# Minibinder variants against a bacterial GAF domain-containing protein

The target was a GAF domain-containing protein from bacteria.

Target sequence: MSQKTALKQLTELLDPGDEVVTTLANASAFLGEFLADINWVGFYLLKGETLYLGPFQGKPACTRIAVGKGVCGTAIQMDCTLRVDNVHEFPGHIACDCASNSEIVVVLHGENGSQLGVLDIDSPLFSRFSEEDEAFLTEAAEIISRAAAQKL

Starting binder sequence: QDLAGIAQDLYYEIYPYTQRRGPSDLREARRIIRKYYLAAARRHRNGSGKKKREIDRLFGRLAAMAQ

Modelled complex:
Amino acid sequence: MSQKTALKQLTELLDPGDEVVTTLANASAFLGEFLADINWVGFYLLKGETLYLGPFQGKPACTRIAVGKGVCGTAIQMDCTLRVDNVHEFPGHIACDCASNSEIVVVLHGENGSQLGVLDIDSPLFSRFSEEDEAFLTEAAEIISRAAAQKL
Amino acid sequence: QDLAGIAQDLYYEIYPYTQRRGPSDLREARRIIRKYYLAAARRHRNGSGKKKREIDRLFGRLAAMAQ
Repeated sequence: MSQKTALKQLTELLDPGDEVVTTLANASAFLGEFLADINWVGFYLLKGETLYLGPFQGKPACTRIAVGKGVCGTAIQMDCTLRVDNVHEFPGHIACDCASNSEIVVVLHGENGSQLGVLDIDSPLFSRFSEEDEAFLTEAAEIISRAAAQKL
Repeated sequence: QDLAGIAQDLYYEIYPYTQRRGPSDLREARRIIRKYYLAAARRHRNGSGKKKREIDRLFGRLAAMAQ
């Protein structure tokens, strides 16, 4: 299935009338099925200066991440996507799962630009996420944010 | 290289200085940030107003780390 078809299917899957937990649960399941060679995909939701674990696919993970810590906390601090080819070289990396070698984190924004949280994806491969993957996941995050923002 | 990639490279370069946070460390971090900002601004000088606002936003976030 192509990335374009996946974005169309993701749009059709997510109902803005659903609760946030439902939207994020189905989004993580959809992305987990679509993306090859990943070992974790999920969400952290921002409340104050802390990211709290939301719905995900994969092994148990950190339940709380401070803004400015790890890849996720740094992505919030910088308010931009971080695409990390080798997590072991990332300053301040938090190793919630030592099987992960690369990671991409996309910030979720609401309609007014407020930060809702992050989409976080890990792979056991180095350099798993290309510029093409980043563009795809940025569009996916926008779809997810639009569906989720109405109930946040 | 896109702006997010430039910002990430800059974060890697300033990290030691922003961790130590001595006056000379923060001065050096700010010097590095300005170098990257001027390079980004020059690269996109013919770009849209939206691109300029994006540059200013990202580099503002990085500059805050050096305060």

All structures and binding effects were computed, not measured.

## 1. Arg57 to Gly and Leu58 to Tyr

Mutating Arg57 to Gly and Leu58 to Tyr in binder helix 3 gave a variant that ranked far worse than the starting design, which remained the reference. Arg57 had formed a salt bridge with target Asp79 and hydrogen-bonded to its backbone, while Leu58 had rested against target Cys80. The variant could not be placed reliably, so lost charge pairing, a helix loosened by glycine and crowding by tyrosine were only possible causes.

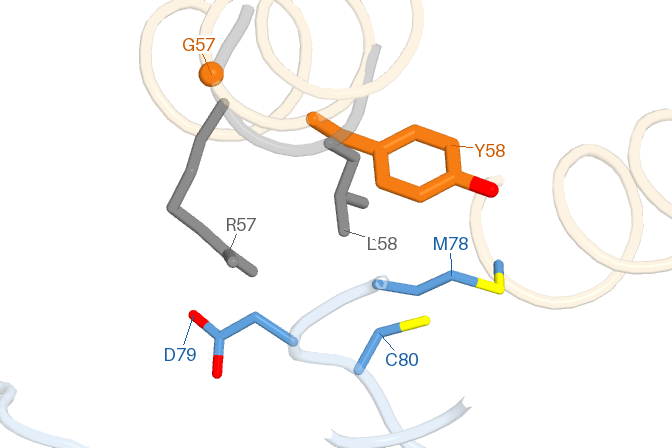
Arg57 to Gly and Leu58 to Tyr, overlaid on the reference pose, with old side chains in gray, new ones in orange and target Met78, Asp79 and Cys80 in blue. Throughout, dashed lines are the polar contacts of just the one model drawn; the text goes by what most predictions agree on, which may be fewer bonds.

## 2. Tyr15 to Ser and Arg61 to Ser

The calculation strongly disfavored Tyr15 to Ser in helix 1 combined with Arg61 to Ser in helix 3. Tyr15 had covered target Pro91, and Arg61 had engaged the target's Gln77 backbone, Met78 and the charge of Asp79. Serine was probably too short to replace either, although no dependable binding geometry emerged to confirm this.

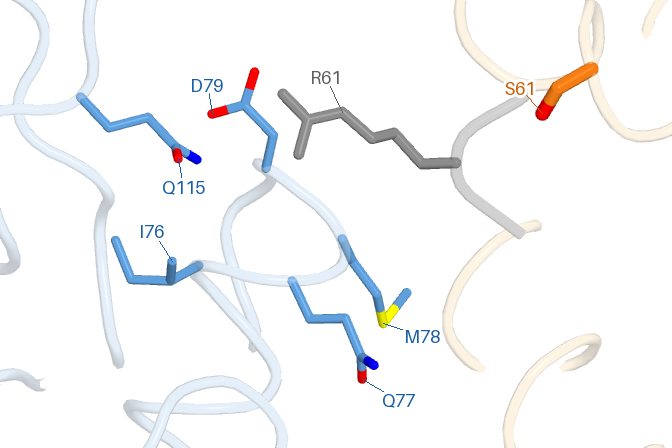
Arg61 to Ser, overlaid on the reference pose near target Gln77, Met78 and Asp79.

## 3. Tyr15 to Val and Leu58 to Met

With Tyr15 to Val and Leu58 to Met, the binder ranked far worse. The original residues had contacted target Pro91 and Cys80, respectively, but the variant's placement was uncertain. Both replacements of Tyr15 removed an aromatic ring, a good partner for proline, which may have mattered, though neither was tested alone.

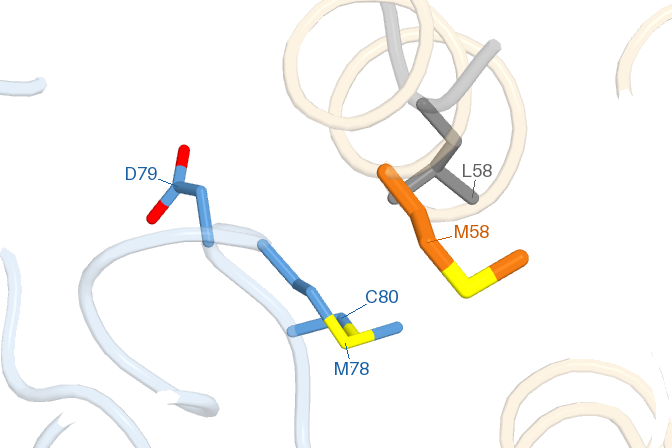
Leu58 to Met beside target Met78, Asp79 and Cys80.

## 4. Ala4 to Ser

Ala4 to Ser, in helix 1, ranked better and became the reference. Alanine had only grazed target Thr81, whereas serine also brushed Cys80 and Glu134. Elsewhere, binder Arg61 gained a hydrogen bond to the backbone of target Ile76. A small hydroxyl plausibly suited this polar spot, although the benefit may have been partly indirect.

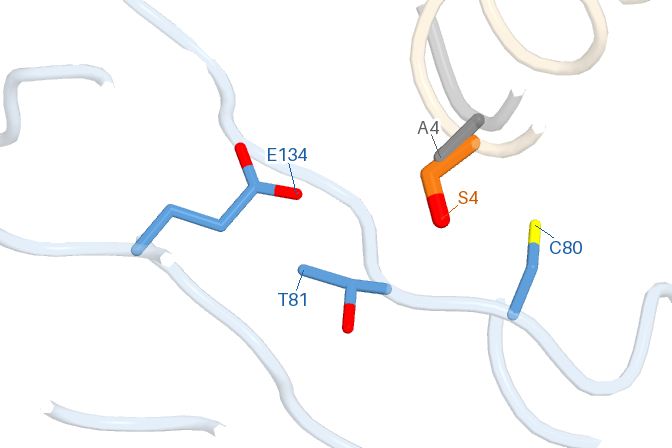
Ala4 to Ser with target Cys80, Thr81 and Glu134.

## 5. Arg43 to Lys and Met65 to Leu

Arg43 to Lys in helix 2, paired with Met65 to Leu in helix 3, was disfavored and dropped. Position 43 had no lasting target contact with either side chain, and Leu65 lay against target Gln77 as methionine had. Binder Tyr11 lost a hydrogen bond to the backbone of target Pro91, but contacts at the mutated sites did not explain the decline.

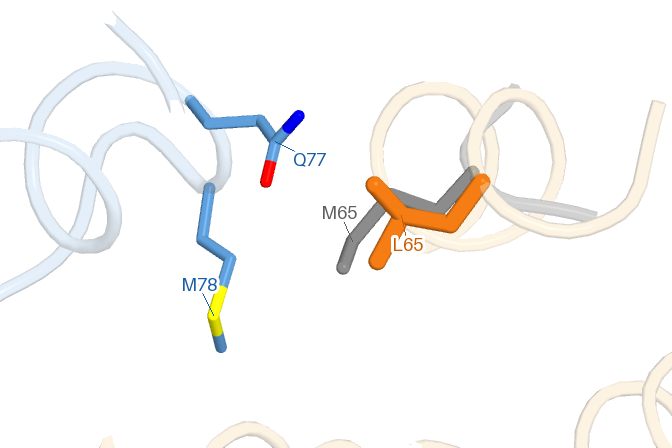
Met65 to Leu next to target Gln77 and Met78.

## 6. Asp2 to Met and Leu58 to Ile

The variant carrying Asp2 to Met in the N-terminal loop and Leu58 to Ile in helix 3 ranked far better and replaced the reference. Asp2 had held a negative charge near target Glu134, whereas Met2 lay along both Glu131 and Glu134. Ile58 kept the contact with target Cys80. Relief of repulsion, with added packing, was a likely explanation, but the two mutations were not separated. The gain came even though binder Tyr11 lost its hydrogen bond to target Pro91.

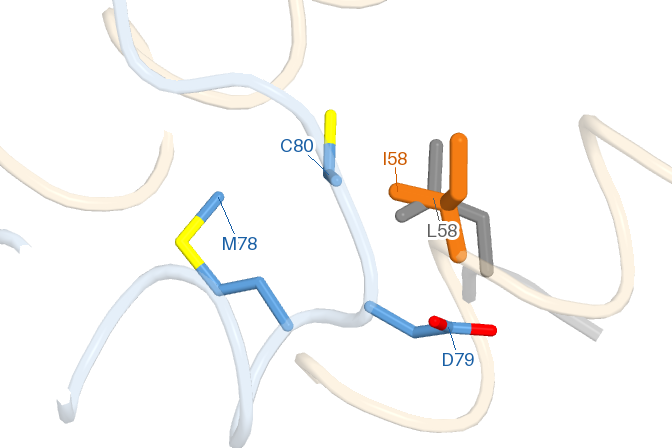
Leu58 to Ile beside target Met78, Asp79 and Cys80.

## 7. Leu10 to Ala and Leu62 to Ile

The calculation favored Leu10 to Ala in helix 1 together with Leu62 to Ile in helix 3, and both entered the reference. Position 10 stayed out of the interface, and Ile62 met target Met78 as leucine had. The hydrogen bond from binder Tyr11 to the target's Pro91 backbone returned. A subtle shift in helix packing was conceivable, with neither mutation individually shown to be responsible.

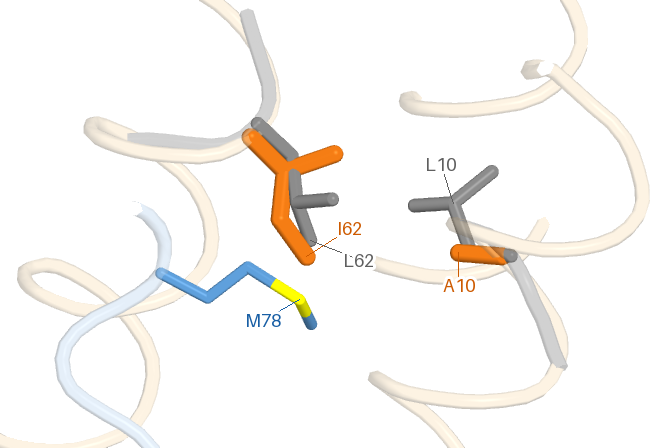
Leu10 to Ala and Leu62 to Ile, shown with target Met78.

## 8. Thr18 to Val and Pro23 to Glu

Thr18 to Val in helix 1 and Pro23 to Glu in helix 2 left the ranking essentially unchanged and were not kept. Neither position engaged the target consistently before or after, which fitted the indifference to altered polarity and charge.

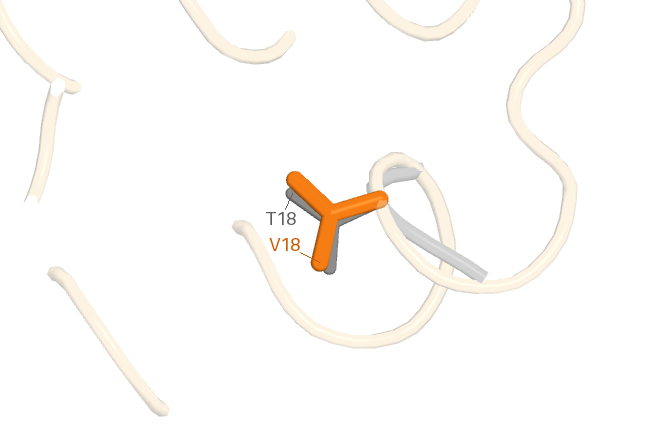
Thr18 to Val, with no target residue near enough to be drawn.

## 9. Tyr11 to Phe and Ile58 to Arg

Combining Tyr11 to Phe in helix 1 with Ile58 to Arg produced a variant that ranked far worse. Phe11 retained the ring's contacts with target Thr74, Met78, Phe90 and Pro91 but had no hydroxyl for the Pro91 backbone. Arg58 still reached target Cys80, while binder Arg57 lost its packing against Asp79.

The Tyr11 hydrogen bond had also disappeared in the strongly favored variant 6, so its loss alone was an unconvincing explanation. A long, charged side chain at the previously nonpolar position 58 may have contributed.

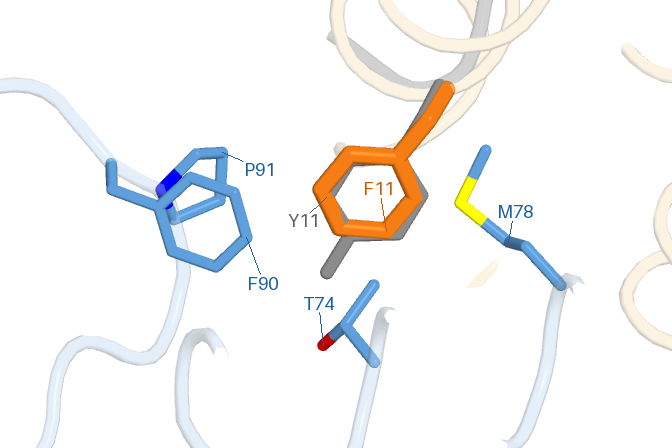
Tyr11 to Phe among target Thr74, Met78, Phe90 and Pro91.

## 10. Met2 to Ser and Tyr12 to Arg

Met2 to Ser with Tyr12 to Arg ranked worse than the reference. Methionine's packing against target Glu131 and Glu134 gave way to glancing contacts with Arg83 and Glu131. In helix 1, Tyr12 had leaned on target Phe90 and Pro91, but arginine only skimmed Pro91. Both sites lost packing, and either could have accounted for the result.

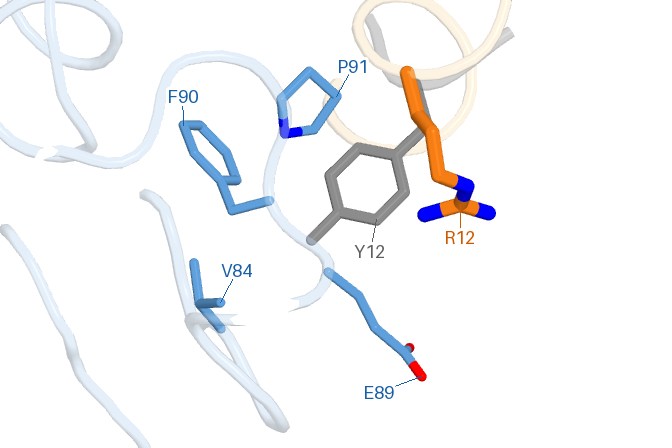
Tyr12 to Arg facing target Val84, Glu89, Phe90 and Pro91.

## 11. Gln8 to Glu and Ile62 to Tyr

Gln8 to Glu in helix 1 and Ile62 to Tyr in helix 3 were together heavily disfavored. Gln8 had sat against target Leu82 and hydrogen-bonded to the Arg83 backbone, and Ile62 had contacted target Met78. The modelled complex was too uncertain to assign new contacts. Glutamate lacks the amide that can donate to a backbone carbonyl, and tyrosine is much bulkier than isoleucine, so either might have disrupted the fit.

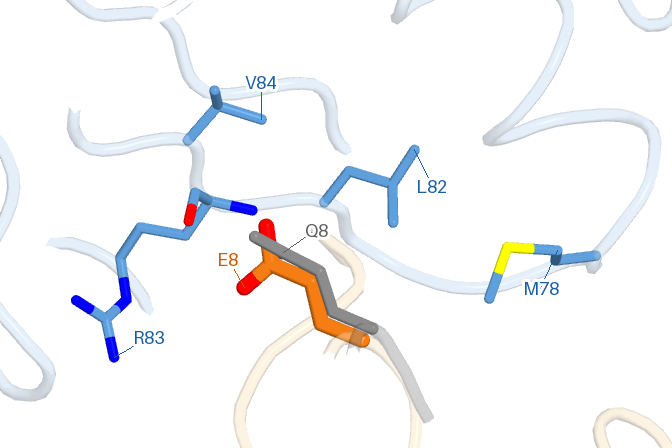
Gln8 to Glu, overlaid on the reference pose near target Met78, Leu82, Arg83 and Val84.

## 12. Tyr12 to Leu

On its own, Tyr12 to Leu ranked about level with the reference, which was retained. Leucine preserved the contacts with target Phe90 and Pro91, although binder Tyr11 lost its hold on Pro91 and binder Met65 lost contact with target Met78. Considered alongside the arginine in variant 10, this suggested that position 12 needed hydrophobic bulk more than an aromatic ring.

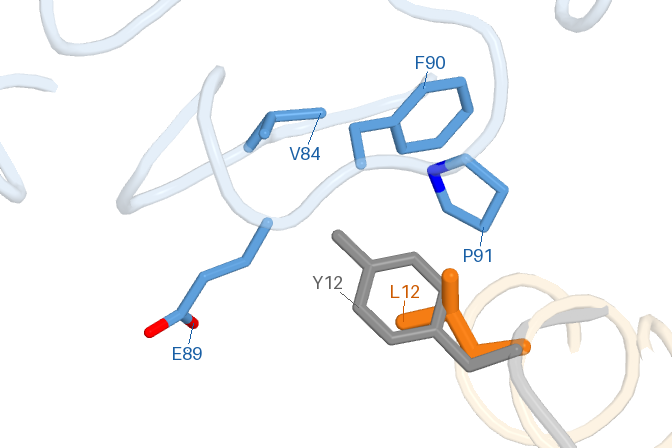
Tyr12 to Leu facing target Val84, Glu89, Phe90 and Pro91.

## 13. Arg57 to His

The calculation showed no clear preference for or against Arg57 to His, so arginine stayed. Histidine still lay against target Asp79 and replaced the salt bridge with a hydrogen bond. A polar partner for this aspartate appeared sufficient, even without full charge pairing.

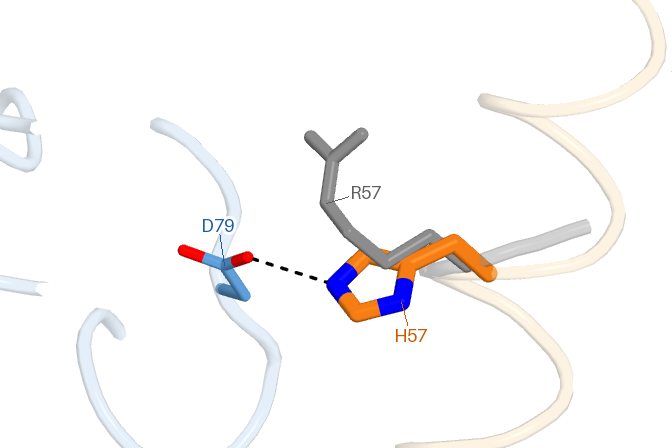
Arg57 to His opposite target Asp79.

## 14. Ala64 to Arg

Ala64 to Arg, in helix 3, made no appreciable difference to the ranking and was not carried forward. Neither residue formed a persistent target contact, so the added charge presumably faced solvent.

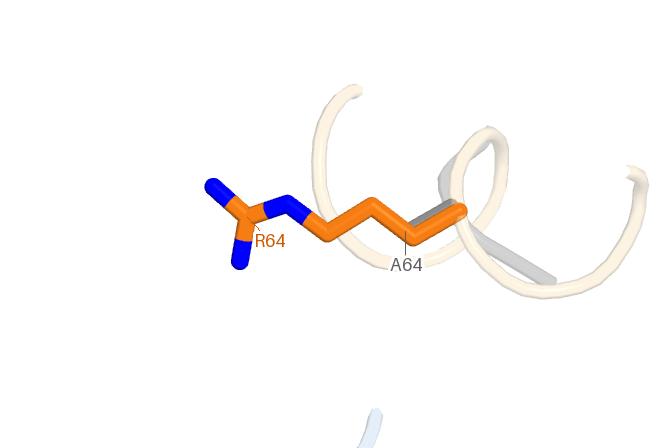
Ala64 to Arg, with no target residue within drawing range.

## 15. Ser4 to Asp

The single mutation Ser4 to Asp ranked far worse. In the reference, Ser4 had nestled against target Thr81 and hydrogen-bonded to Glu134. Aspartate lost both interactions and brought a negative charge close to that glutamate. Binder Met2 and Arg57 also lost packing against target Glu131 and Asp79, respectively. New contacts from binder Tyr15 to target Gly92 and from Arg57 to the Asp79 backbone did not compensate. Repulsion was the likely cause, echoing the earlier Asp2.

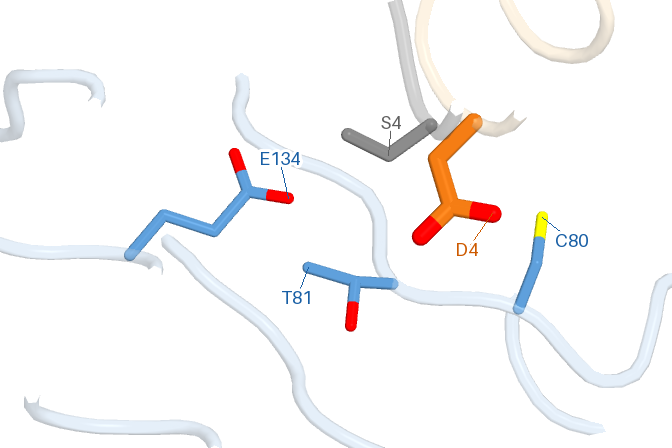
Ser4 to Asp with target Cys80, Thr81 and Glu134.

## 16. Met65 to Arg

Met65 to Arg ranked about the same, leaving the reference in place. Methionine had contacted target Gln77 and Met78. Arginine gave up Met78 but added a hydrogen bond to Gln77, and binder Arg61 also engaged Gln77 more fully. The new interactions may have offset the lost nonpolar contact.

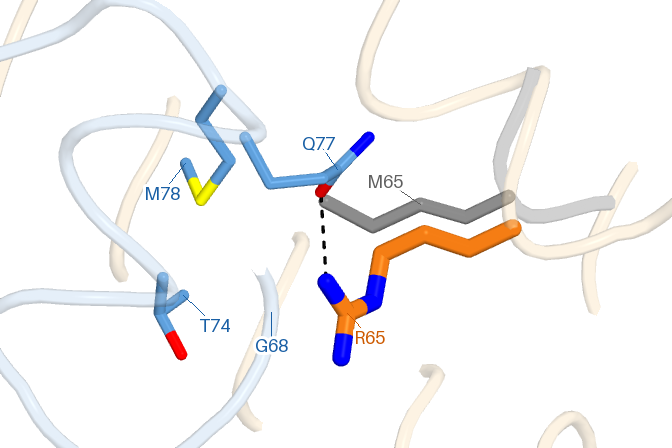
Met65 to Arg near target Thr74, Gln77 and Met78.

## The best-ranked design

Variant 7 was the best overall. It carried Asp2 to Met, Ala4 to Ser, Leu10 to Ala, Leu58 to Ile and Leu62 to Ile, ranked far better than the start, and had a confidently predicted interface.

Final binder sequence: QMLSGIAQDAYYEIYPYTQRRGPSDLREARRIIRKYYLAAARRHRNGSGKKKREIDRIFGRIAAMAQ

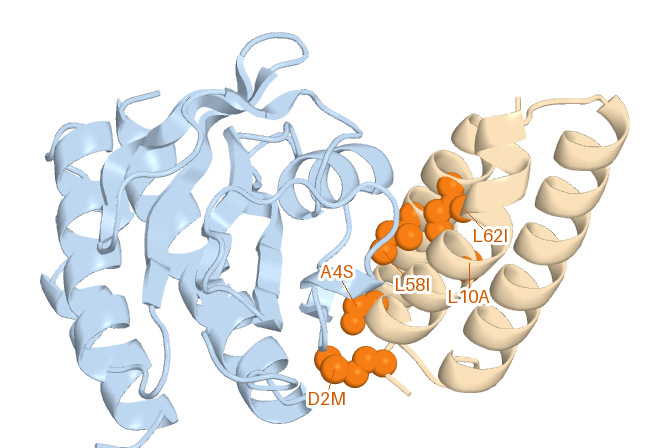
The whole final complex, with the target in pale blue, the binder in pale orange and side chains that differ from the start as orange spheres.

## What the predictions favored against this target

In helix 1, the favored designs presented Tyr11, Tyr12 and Tyr15 to the nonpolar patch around target Phe90 and Pro91, with Tyr11 also reaching Thr74 and Met78. Leucine served about as well at position 12. Binder Gln8 supplied a neutral amide for the backbone of target Arg83.

Helix 3 covered target Ile76 through Cys80. The predictions favored designs with isoleucine at binder positions 58 and 62, against Cys80 and Met78, and with Arg61 reaching the Ile76 and Gln77 backbone. Position 57 accepted arginine or histidine opposite Asp79, and position 65 accepted methionine or arginine beside Gln77.

Disfavored combinations included small residues at binder positions 2, 15, 57 or 61, tyrosine at 58 or 62, methionine or arginine at 58, and Glu8, Phe11, Arg12 or Leu65, although each came with a second mutation. The clearest preference lay near target Glu131 and Glu134, where the predictions favored a neutral packing residue at binder position 2, a small hydrogen-bonding serine at position 4, and no acidic side chain at either.